Side-chain replacements in a nanobody against phage tail assembly chaperone G

The surface covered by the nanobody was a largely helical patch on phage tail assembly chaperone G from Bacillales, with greasy side chains set among polar and acidic ones. All the structures and rankings described here came from prediction, and none from experiment.

The target sequence, possibly one domain of the protein, was: MANLKRNMIELVKDVKEGEIVTEKYLTPVFVPLKVVYEAVDLMGELNQLGKATEEGQEIDEKEIIYKMLEFTVKLYKGAFTKEQLEDGLHGPDAITTLQDQIIFIAQGKQTNATKEYLAKKN

The starting nanobody was: QVQLQESGGGLVQAGGSLRLSCAASGSDPRIRVMGWYRQAPGKQRELVAVIFFQFPNLADSVKGRFTISRDNAKNTVYLQMDSLRPEDTAVYYCNARLTSDSKEKYWGQGTQVTVSS

A model of the two together, with the target as the first chain:
């Protein structure tokens, strides 16, 4: 049996004396197809946003971020709460980090950070 | 003030490929949507593709042949055009918009794409 694909997310836990303390989480060993359907649906919604702004609609970015947070908590089976996720994501990187989780589940694309982490563990 | 610079246009035979690039100067963090429009002679300008962060949407006429991607850190958008057809011949314009007030648009000067049979 080949290794099942996993993705990683790194959350900041503390900043002490100029040092950043983080914790790394891996997606579950097994992710059921139901979760994939949810990722595909969310990605489909997100893919319509650029076109919607062409039609004059404004994007509620906070609402979009909340949907991505909820999905990510579910993907990691509650290894962290929504609040812990919000507090642990570096703000300037947050949207990209959350996008990577959705893309991983919908398309199977691991982040480079995940590949490096898994290679180091082995 | 955002300036957009397109590159990569040119003449190509039908069935060929081109890759367009558009770089936004002045790294404006409010630019959330970038995209490509085209205008053939005698026709209205039409949407080809848009991308919000990494979430693309392509016009039906180019789905399966064109791909849009973006490097958000550089505010640069790319249009990969494969399986080109003579009807893809047009001036291609880069576009950028702010999501919070989508009425204001920034346009490039355009790059000519010519597809010969």
């Amino acid at each position: 049996m080949a290794n099942l694909k996993r993705n990683m997310i790194e959350l900041v836990k503390d900043v002490k004396e100029g040092e950043i303390v983080t914790e790394k989480y891996l997606t579950p060993v097994f992710v059921p197809l139901k979760v994939v359907y949810e990722a595909v649906d969310l990605m489909g919604e997100l893919n319509q946003l650029g076109k919607a702004t062409e039609e004059g609609q404004e994007i509620d970015e906070k609402e979009i971020i909340y949907k991505m947070l909820e999905f990510t908590v579910k993907l990691y089976k509650g290894a962290f709460t929504k609040e812990q996720l919000e507090d642990g994501l570096h703000g300037p990187d947050a949207i990209t980090t959350l996008q990577d989780q959705i893309i991983f589940i919908a398309q199977g694309k691991q982040t480079n950070a995940t590949k490096e982490y898994l290679a180091k563990k082995n | 003030q955002v300036q957009l610079q397109e590159s990569g246009g040119g003449l190509v035979q039908a069935g060929g490929s081109l890759r367009l690039s558009c770089a936004a100067s002045g790294s404006d963090p409010r630019i959330r949507v970038m995209g490509w429009y085209r205008q053939a002679p005698g026709k209205q300008r039409e949407l080809v593709a848009v991308i919000f962060f990494q979430f693309p949407n392509l016009a039906d006429s180019v789905k399966g042949r064109f791909t849009i991607s973006r490097d958000n850190a550089k505010n640069t958008v790319y249009l990969q055009m494969d399986s080109l057809r003579p009807e893809d011949t047009a001036v291609y314009y880069c576009n950028a918009r702010l999501t919070s007030d989508s009425k204001e648009k920034y346009w490039g000067q355009g790059t000519q794409v010519t597809v010969s049979s």

Residues are numbered sequentially along each chain, not by an antibody scheme. At the start, the binder's CDR2 loop lay across the target's helices, with F52 against target L49, F53 against I95, and F55 among M43, L46, N47 and Q99. Binder R32 in CDR1 formed a salt bridge with target E61, while framework Y37 and the CDR3 residues R97 and K105 engaged target E54. Each design made two replacements in the binder and was compared with the template, the best design up to that point.

The first design, V33K with F55L, ranked far lower than the template. Binder V33 had only grazed target T53, but F55 had rested among M43, L46, N47 and Q99. The new design had no reliable pose, so the added charge and the lost ring both remained suspects.

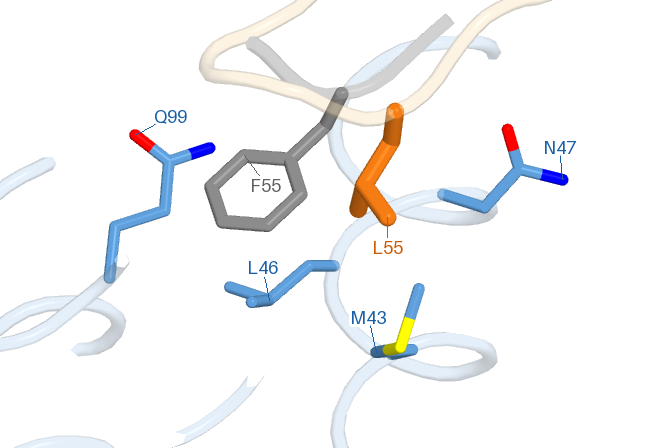
F55L is shown near target M43, L46, N47 and Q99, with the old side chain gray, the new one orange and target residues blue. The close-ups each come from a single predicted structure, whose polar contacts are dashed; some don't hold up in repeat predictions, and the text doesn't count them.

F53W and F55I together also ranked far lower. Tryptophan enlarged the ring that had met target I95, and isoleucine put a short, branched side chain where binder F55 had been. Either change of shape could have spoiled the fit, but the model could not place the binder with confidence.

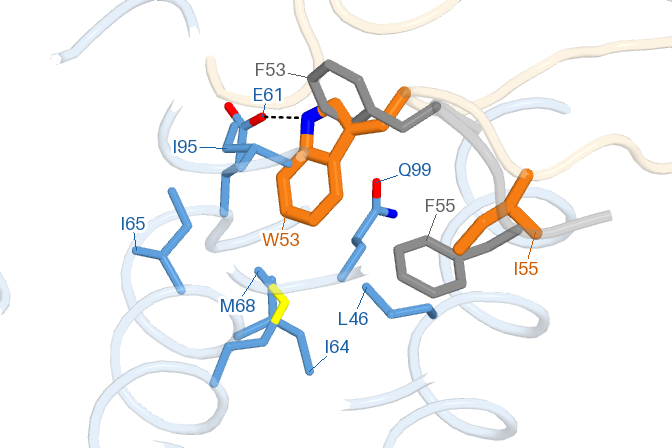
F53W and F55I are shown near target L46, E61, I95 and Q99.

With P56G and S102L, the design ranked lower. Binder G56 made a backbone hydrogen bond to target N47, which proline had only brushed, and L102 settled against target T53 and E58, where serine had just reached T53. These gains did not explain the drop, although glycine may have loosened a loop that proline had stiffened.

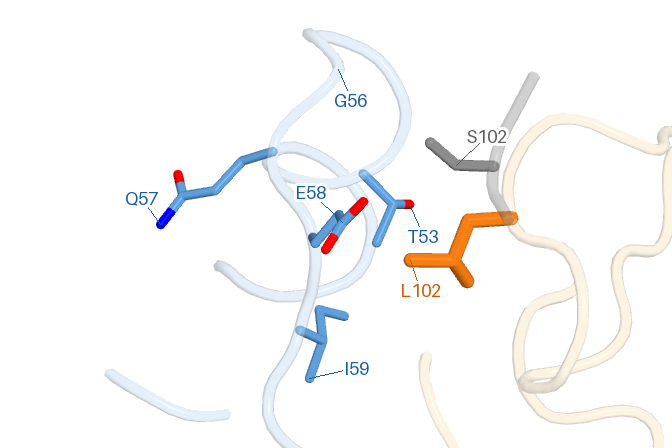
S102L is shown near target T53, Q57, E58 and I59.

The pairing of F52T with K103L ranked far lower. Binder F52 had leaned on target L49, whereas K103 had no lasting contact. No dependable pose emerged. Trading a broad ring for a small polar side chain was the more obvious suspect, though it was not tested alone.

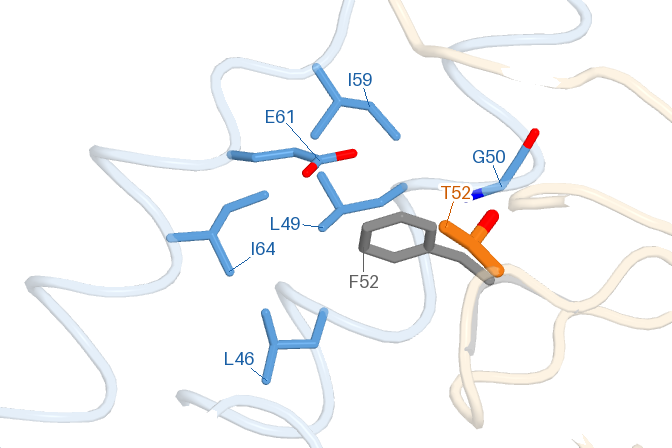
F52T, overlaid on the template's pose, is shown near target L46, L49, G50 and E61.

V33F with V50I ranked about level with the template, which stayed in place. The ring of binder F33 reached target L49 and G50, and I50 touched G50 as valine had. Meanwhile binder R97 lost its salt bridge to target E54 and its packing against T53, perhaps cancelling the gain.

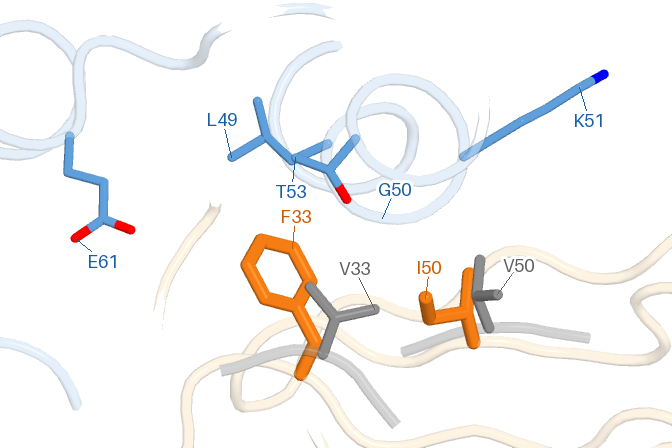
V33F and V50I are shown near target L49, G50, K51 and T53.

A design carrying Q54H and F55L ranked far lower. Binder Q54 and F55 had both lain against target Q99, and their replacements left the pose uncertain. Leucine at 55 had now appeared in two such designs, suggesting that it was a poor substitute for the ring here.

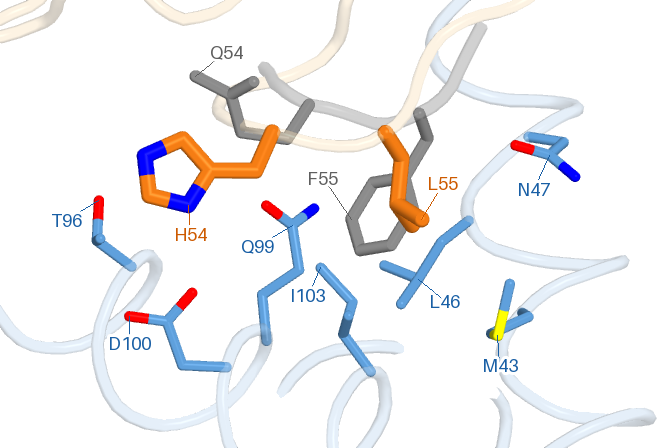
Q54H and F55L are shown near target M43, L46, N47, Q99 and I103.

Combining F55M with N57S put the design far lower in the ranking. Besides exchanging the ring for a flexible chain, it shortened binder N57, which had hydrogen-bonded to target Q48 and the backbone of N47 and rested against K51. Without a trustworthy pose, the two effects could not be separated.

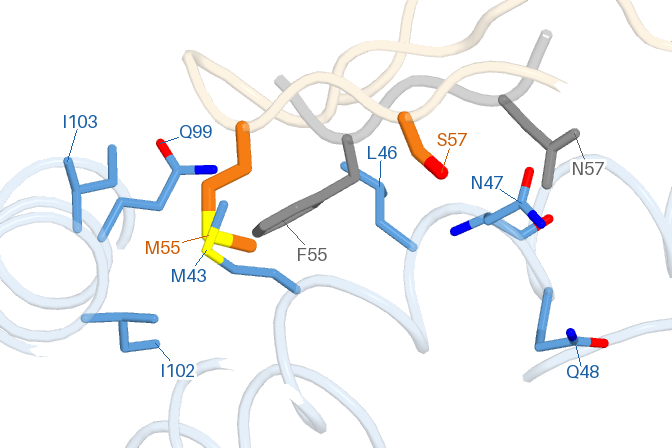
F55M and N57S are shown near target M43, L46, N47, Q48 and Q99.

V33S and F53N left the ranking essentially unchanged, and neither was kept. Binder S33 skimmed target E54 instead of T53, and N53 gave up target I95 for a faint touch on Q99. Binder F52 and Q54 gained contact with target G50 and I103, respectively, possibly offsetting binder R32's lost packing against E61 and R97's lost hydrogen bond to T53.

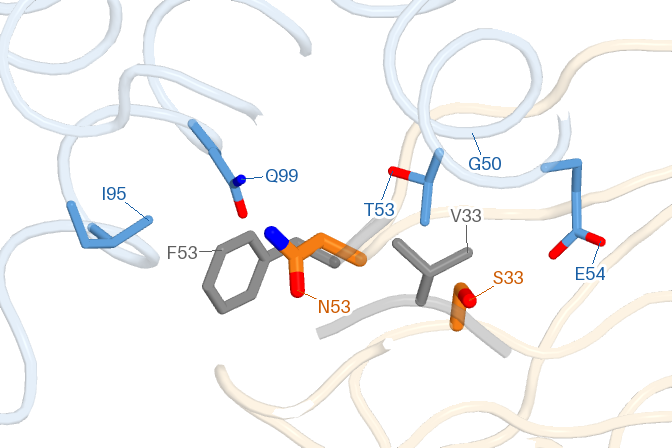
V33S and F53N are shown near target T53, E54, I95 and Q99.

The design with P56Y and S100A ranked far lower. Binder P56 had scarcely met target N47, and S100 had no stable partner, so the old contacts did not account for the loss of a credible pose. Proline may have mattered for the shape of the loop.

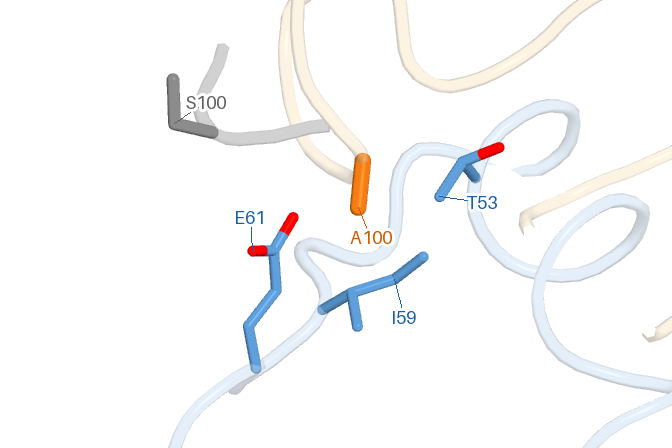
S100A, overlaid on the template's pose, is shown near target T53, I59 and E61.

F52Y with T99L ranked higher and became the template. Binder Y52 kept the ring's contact with target L49, added L46, and hydrogen-bonded to E61, a natural partner for its hydroxyl. Binder L99 lay against target L49, T53, I59 and E61, where threonine had only grazed E61. Elsewhere, binder Q54 reached target I103, and R97 lost its packing against T53. Both replacements suited their surroundings, and neither could claim the gain alone.

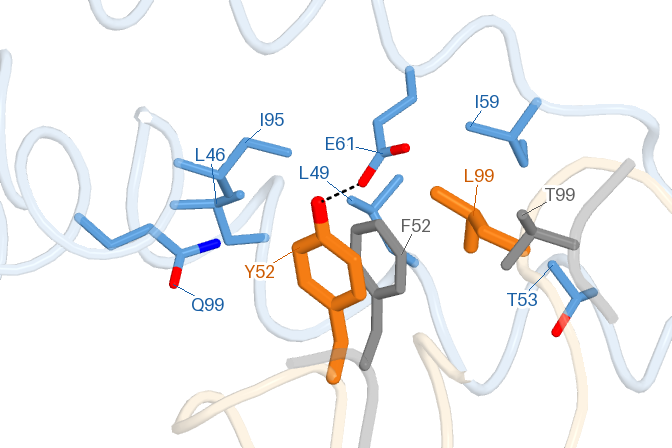
F52Y and T99L are shown near target L46, L49, T53, I59 and E61.

On this template, Y52L with F55H ranked far lower. Leucine could not supply binder Y52's hydrogen bond to target E61, and histidine brought polarity to a site lined by target M43, L46 and I103. Either mismatch might explain why no convincing pose was found.

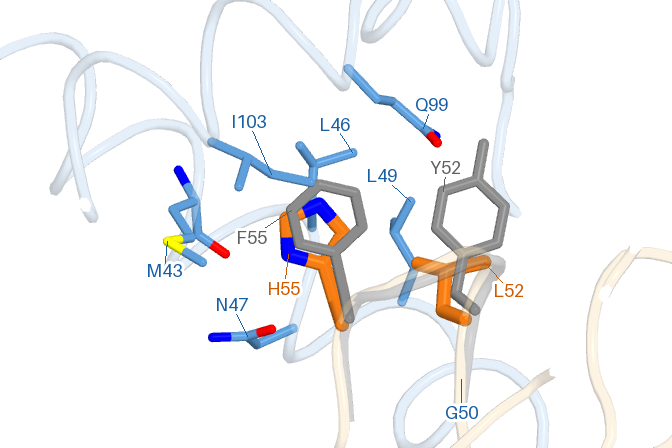
Y52L and F55H, overlaid on the template's pose, are shown near target M43, L46, L49 and Q99.

Y52F and F53N likewise ranked far lower. Binder F52 retained target L49 but lost L46 and the hydrogen bond to E61. Binder N53 hydrogen-bonded to target Q99 but left I95, while R32 and L99 lost packing against target E61 and I59, respectively. Since F53N had been tolerated earlier, the missing hydroxyl was a plausible cause, though the surrounding sequence differed.

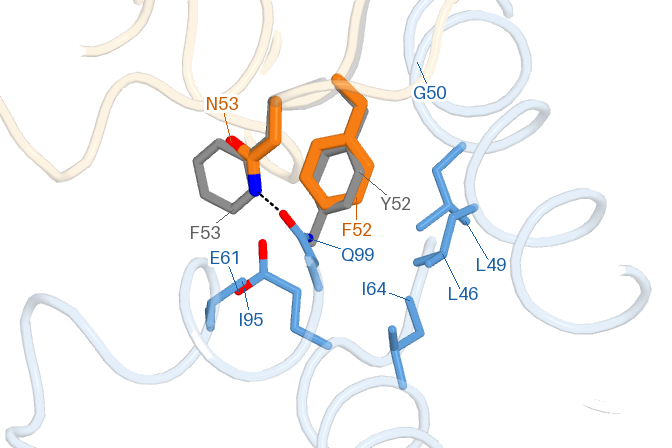
Y52F and F53N are shown near target L46, L49, E61, I95 and Q99.

The design combining Q54L and F55M ranked higher, and both replacements passed into the template. Where glutamine had met only target I103, binder L54 lay along T96, Q99 and I103, with a backbone hydrogen bond to Q99. Binder M55 kept target M43, L46, Q99 and I103, exchanging N47 for I102. New hydrogen bonds joined binder Y52's backbone to target Q99, binder N72 to target T96, and binder L99's backbone to target T53, although binder F53 drew away from Q99. The nonpolar pair probably fitted these helices more closely. The earlier drop with F55M may therefore have reflected N57S or the different neighbors.

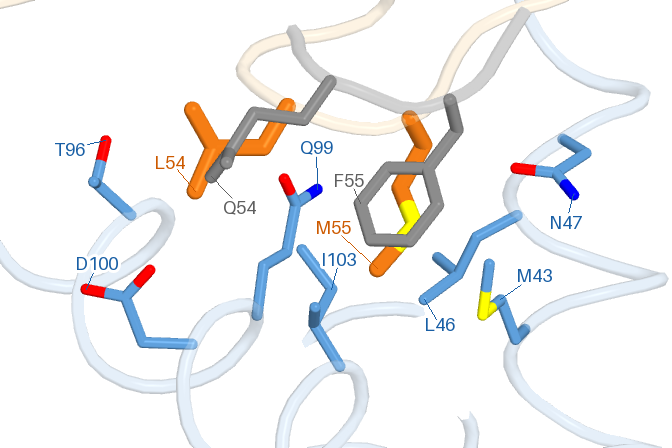
Q54L and F55M are shown near target M43, L46, T96, Q99 and I103.

R32E with L54Y ranked far lower than this template. Glutamate put a negative charge where binder R32 had paired with acidic target E61, and tyrosine added bulk where L54 had fitted against target T96, Q99 and I103. Repulsion or crowding could explain the drop, but the pose was too uncertain to tell.

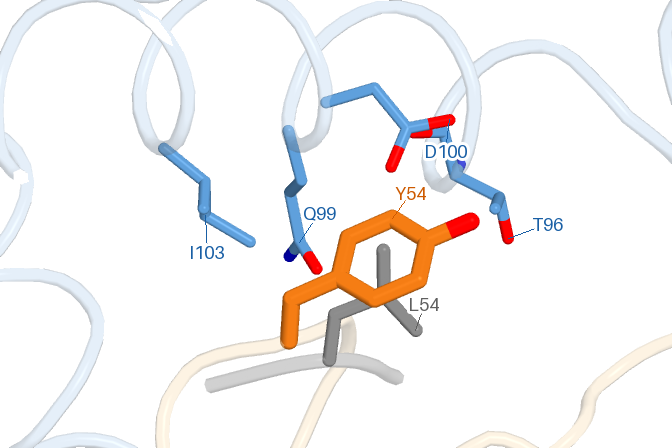
L54Y, overlaid on the template's pose, is shown near target T96, Q99, D100 and I103.

With P56Y and R97Y, the ranking fell far lower. The pose shifted, and binder Y56 only skimmed target M43, L46 and Q107. Binder Y97 leaned on target T53 without arginine's salt bridge to E54 or its hydrogen bonds to T53 and the G50 backbone. Binder N57 lost target N47 and K51, and N72 lost T96. New contacts from binder Y52 and M55 apparently did not compensate.

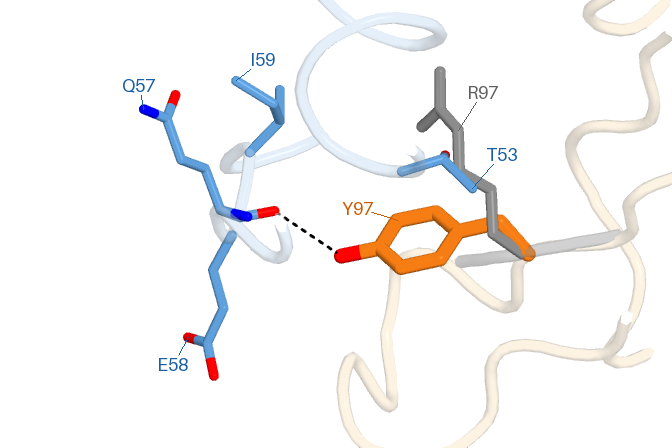
R97Y, with the template overlaid on the new pose, is shown near target T53, Q57, E58 and I59.

V50I paired with F53L ranked far lower. Binder I50 met target E54 instead of G50, and L53 kept I95 while adding Q99. Binder Y52 gained target G50 and R97 gained contacts with T53, but Y37 lost packing against target E54, Y52 its backbone bond to Q99, and M55 its contact with I102. These small rearrangements did not clearly explain so large a fall.

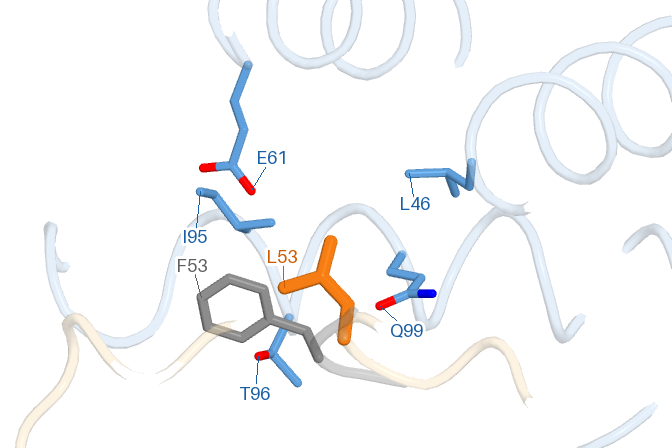
F53L is shown near target L46, I95, T96 and Q99.

M55N and L99K gave a design that ranked far lower. Both put polar groups against greasy target residues: M43, L46, I102 and I103 around binder position 55, and I59 beside position 99. Burying such groups is usually costly, and although lysine might have paired with target E61, no reliable pose appeared.

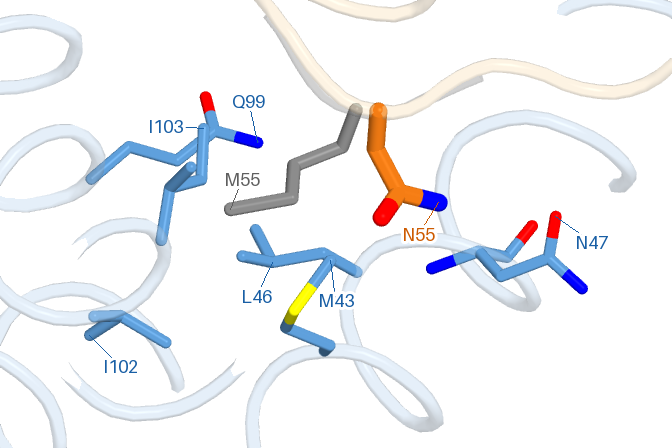
M55N is shown near target M43, L46, Q99, I102 and I103.

Y52W with L54I ranked far lower. Binder W52 spread across target L46, L49, E61, I64, M68, I95 and Q99 but lacked tyrosine's hydrogen bond to E61. Binder I54 kept leucine's contacts and added target D100. Elsewhere, binder N57 gained packing against target N47, but R32 lost packing against E61, M55 lost I102, and L99 lost its backbone bond to T53. The larger ring may have displaced its neighbors, so that wider contact did not mean a better fit.

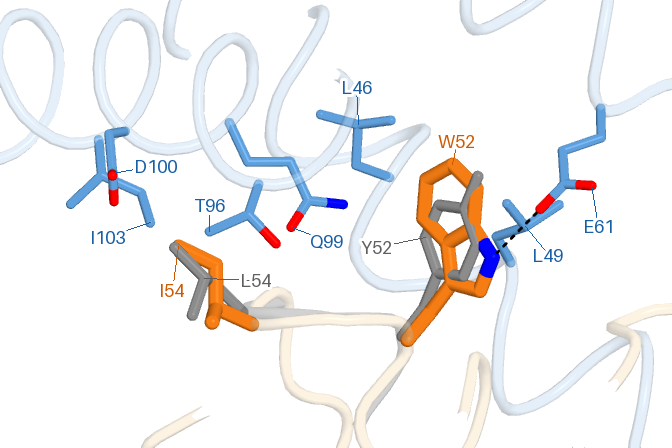
Y52W and L54I are shown near target L46, L49, E61, Q99 and I103.

The best design overall carried F52Y, Q54L, F55M and T99L. It ranked far higher than the starting nanobody, and its predicted interface was confident.

Its sequence was: QVQLQESGGGLVQAGGSLRLSCAASGSDPRIRVMGWYRQAPGKQRELVAVIYFLMPNLADSVKGRFTISRDNAKNTVYLQMDSLRPEDTAVYYCNARLLSDSKEKYWGQGTQVTVSS

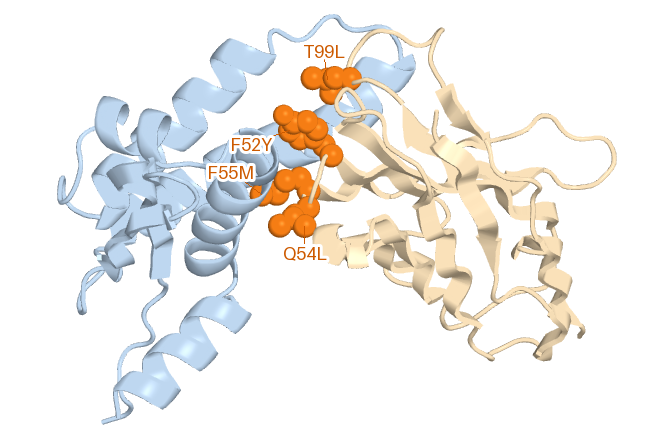
The final complex is shown with the target pale blue, the binder pale orange and the side chains that differ from the start as orange spheres.

For this target, the predictions favored a nonpolar center held by polar contacts. In the binder, that meant tyrosine at 52, to cover target L49 and hydrogen-bond to E61; leucine at 54, along target T96, Q99 and I103; and flexible methionine at 55, among target M43, L46, I102 and I103. Leucine at 99 suited the patch around target T53 and I59, while phenylalanine at 53 covered I95. Around this center, the favored design kept binder R32 and R97 opposite target E61 and E54, Y37 bonded to E54, N57 bonded to the N47 backbone, and proline at 56.

The predictions argued against polar side chains at binder position 55, lysine at 99, larger rings at 52 or 54, and removal of the tyrosine hydroxyl, either arginine or the proline. Because every replacement came with a partner, these preferences were inferences from pairs, and their effect on real binding remained unknown.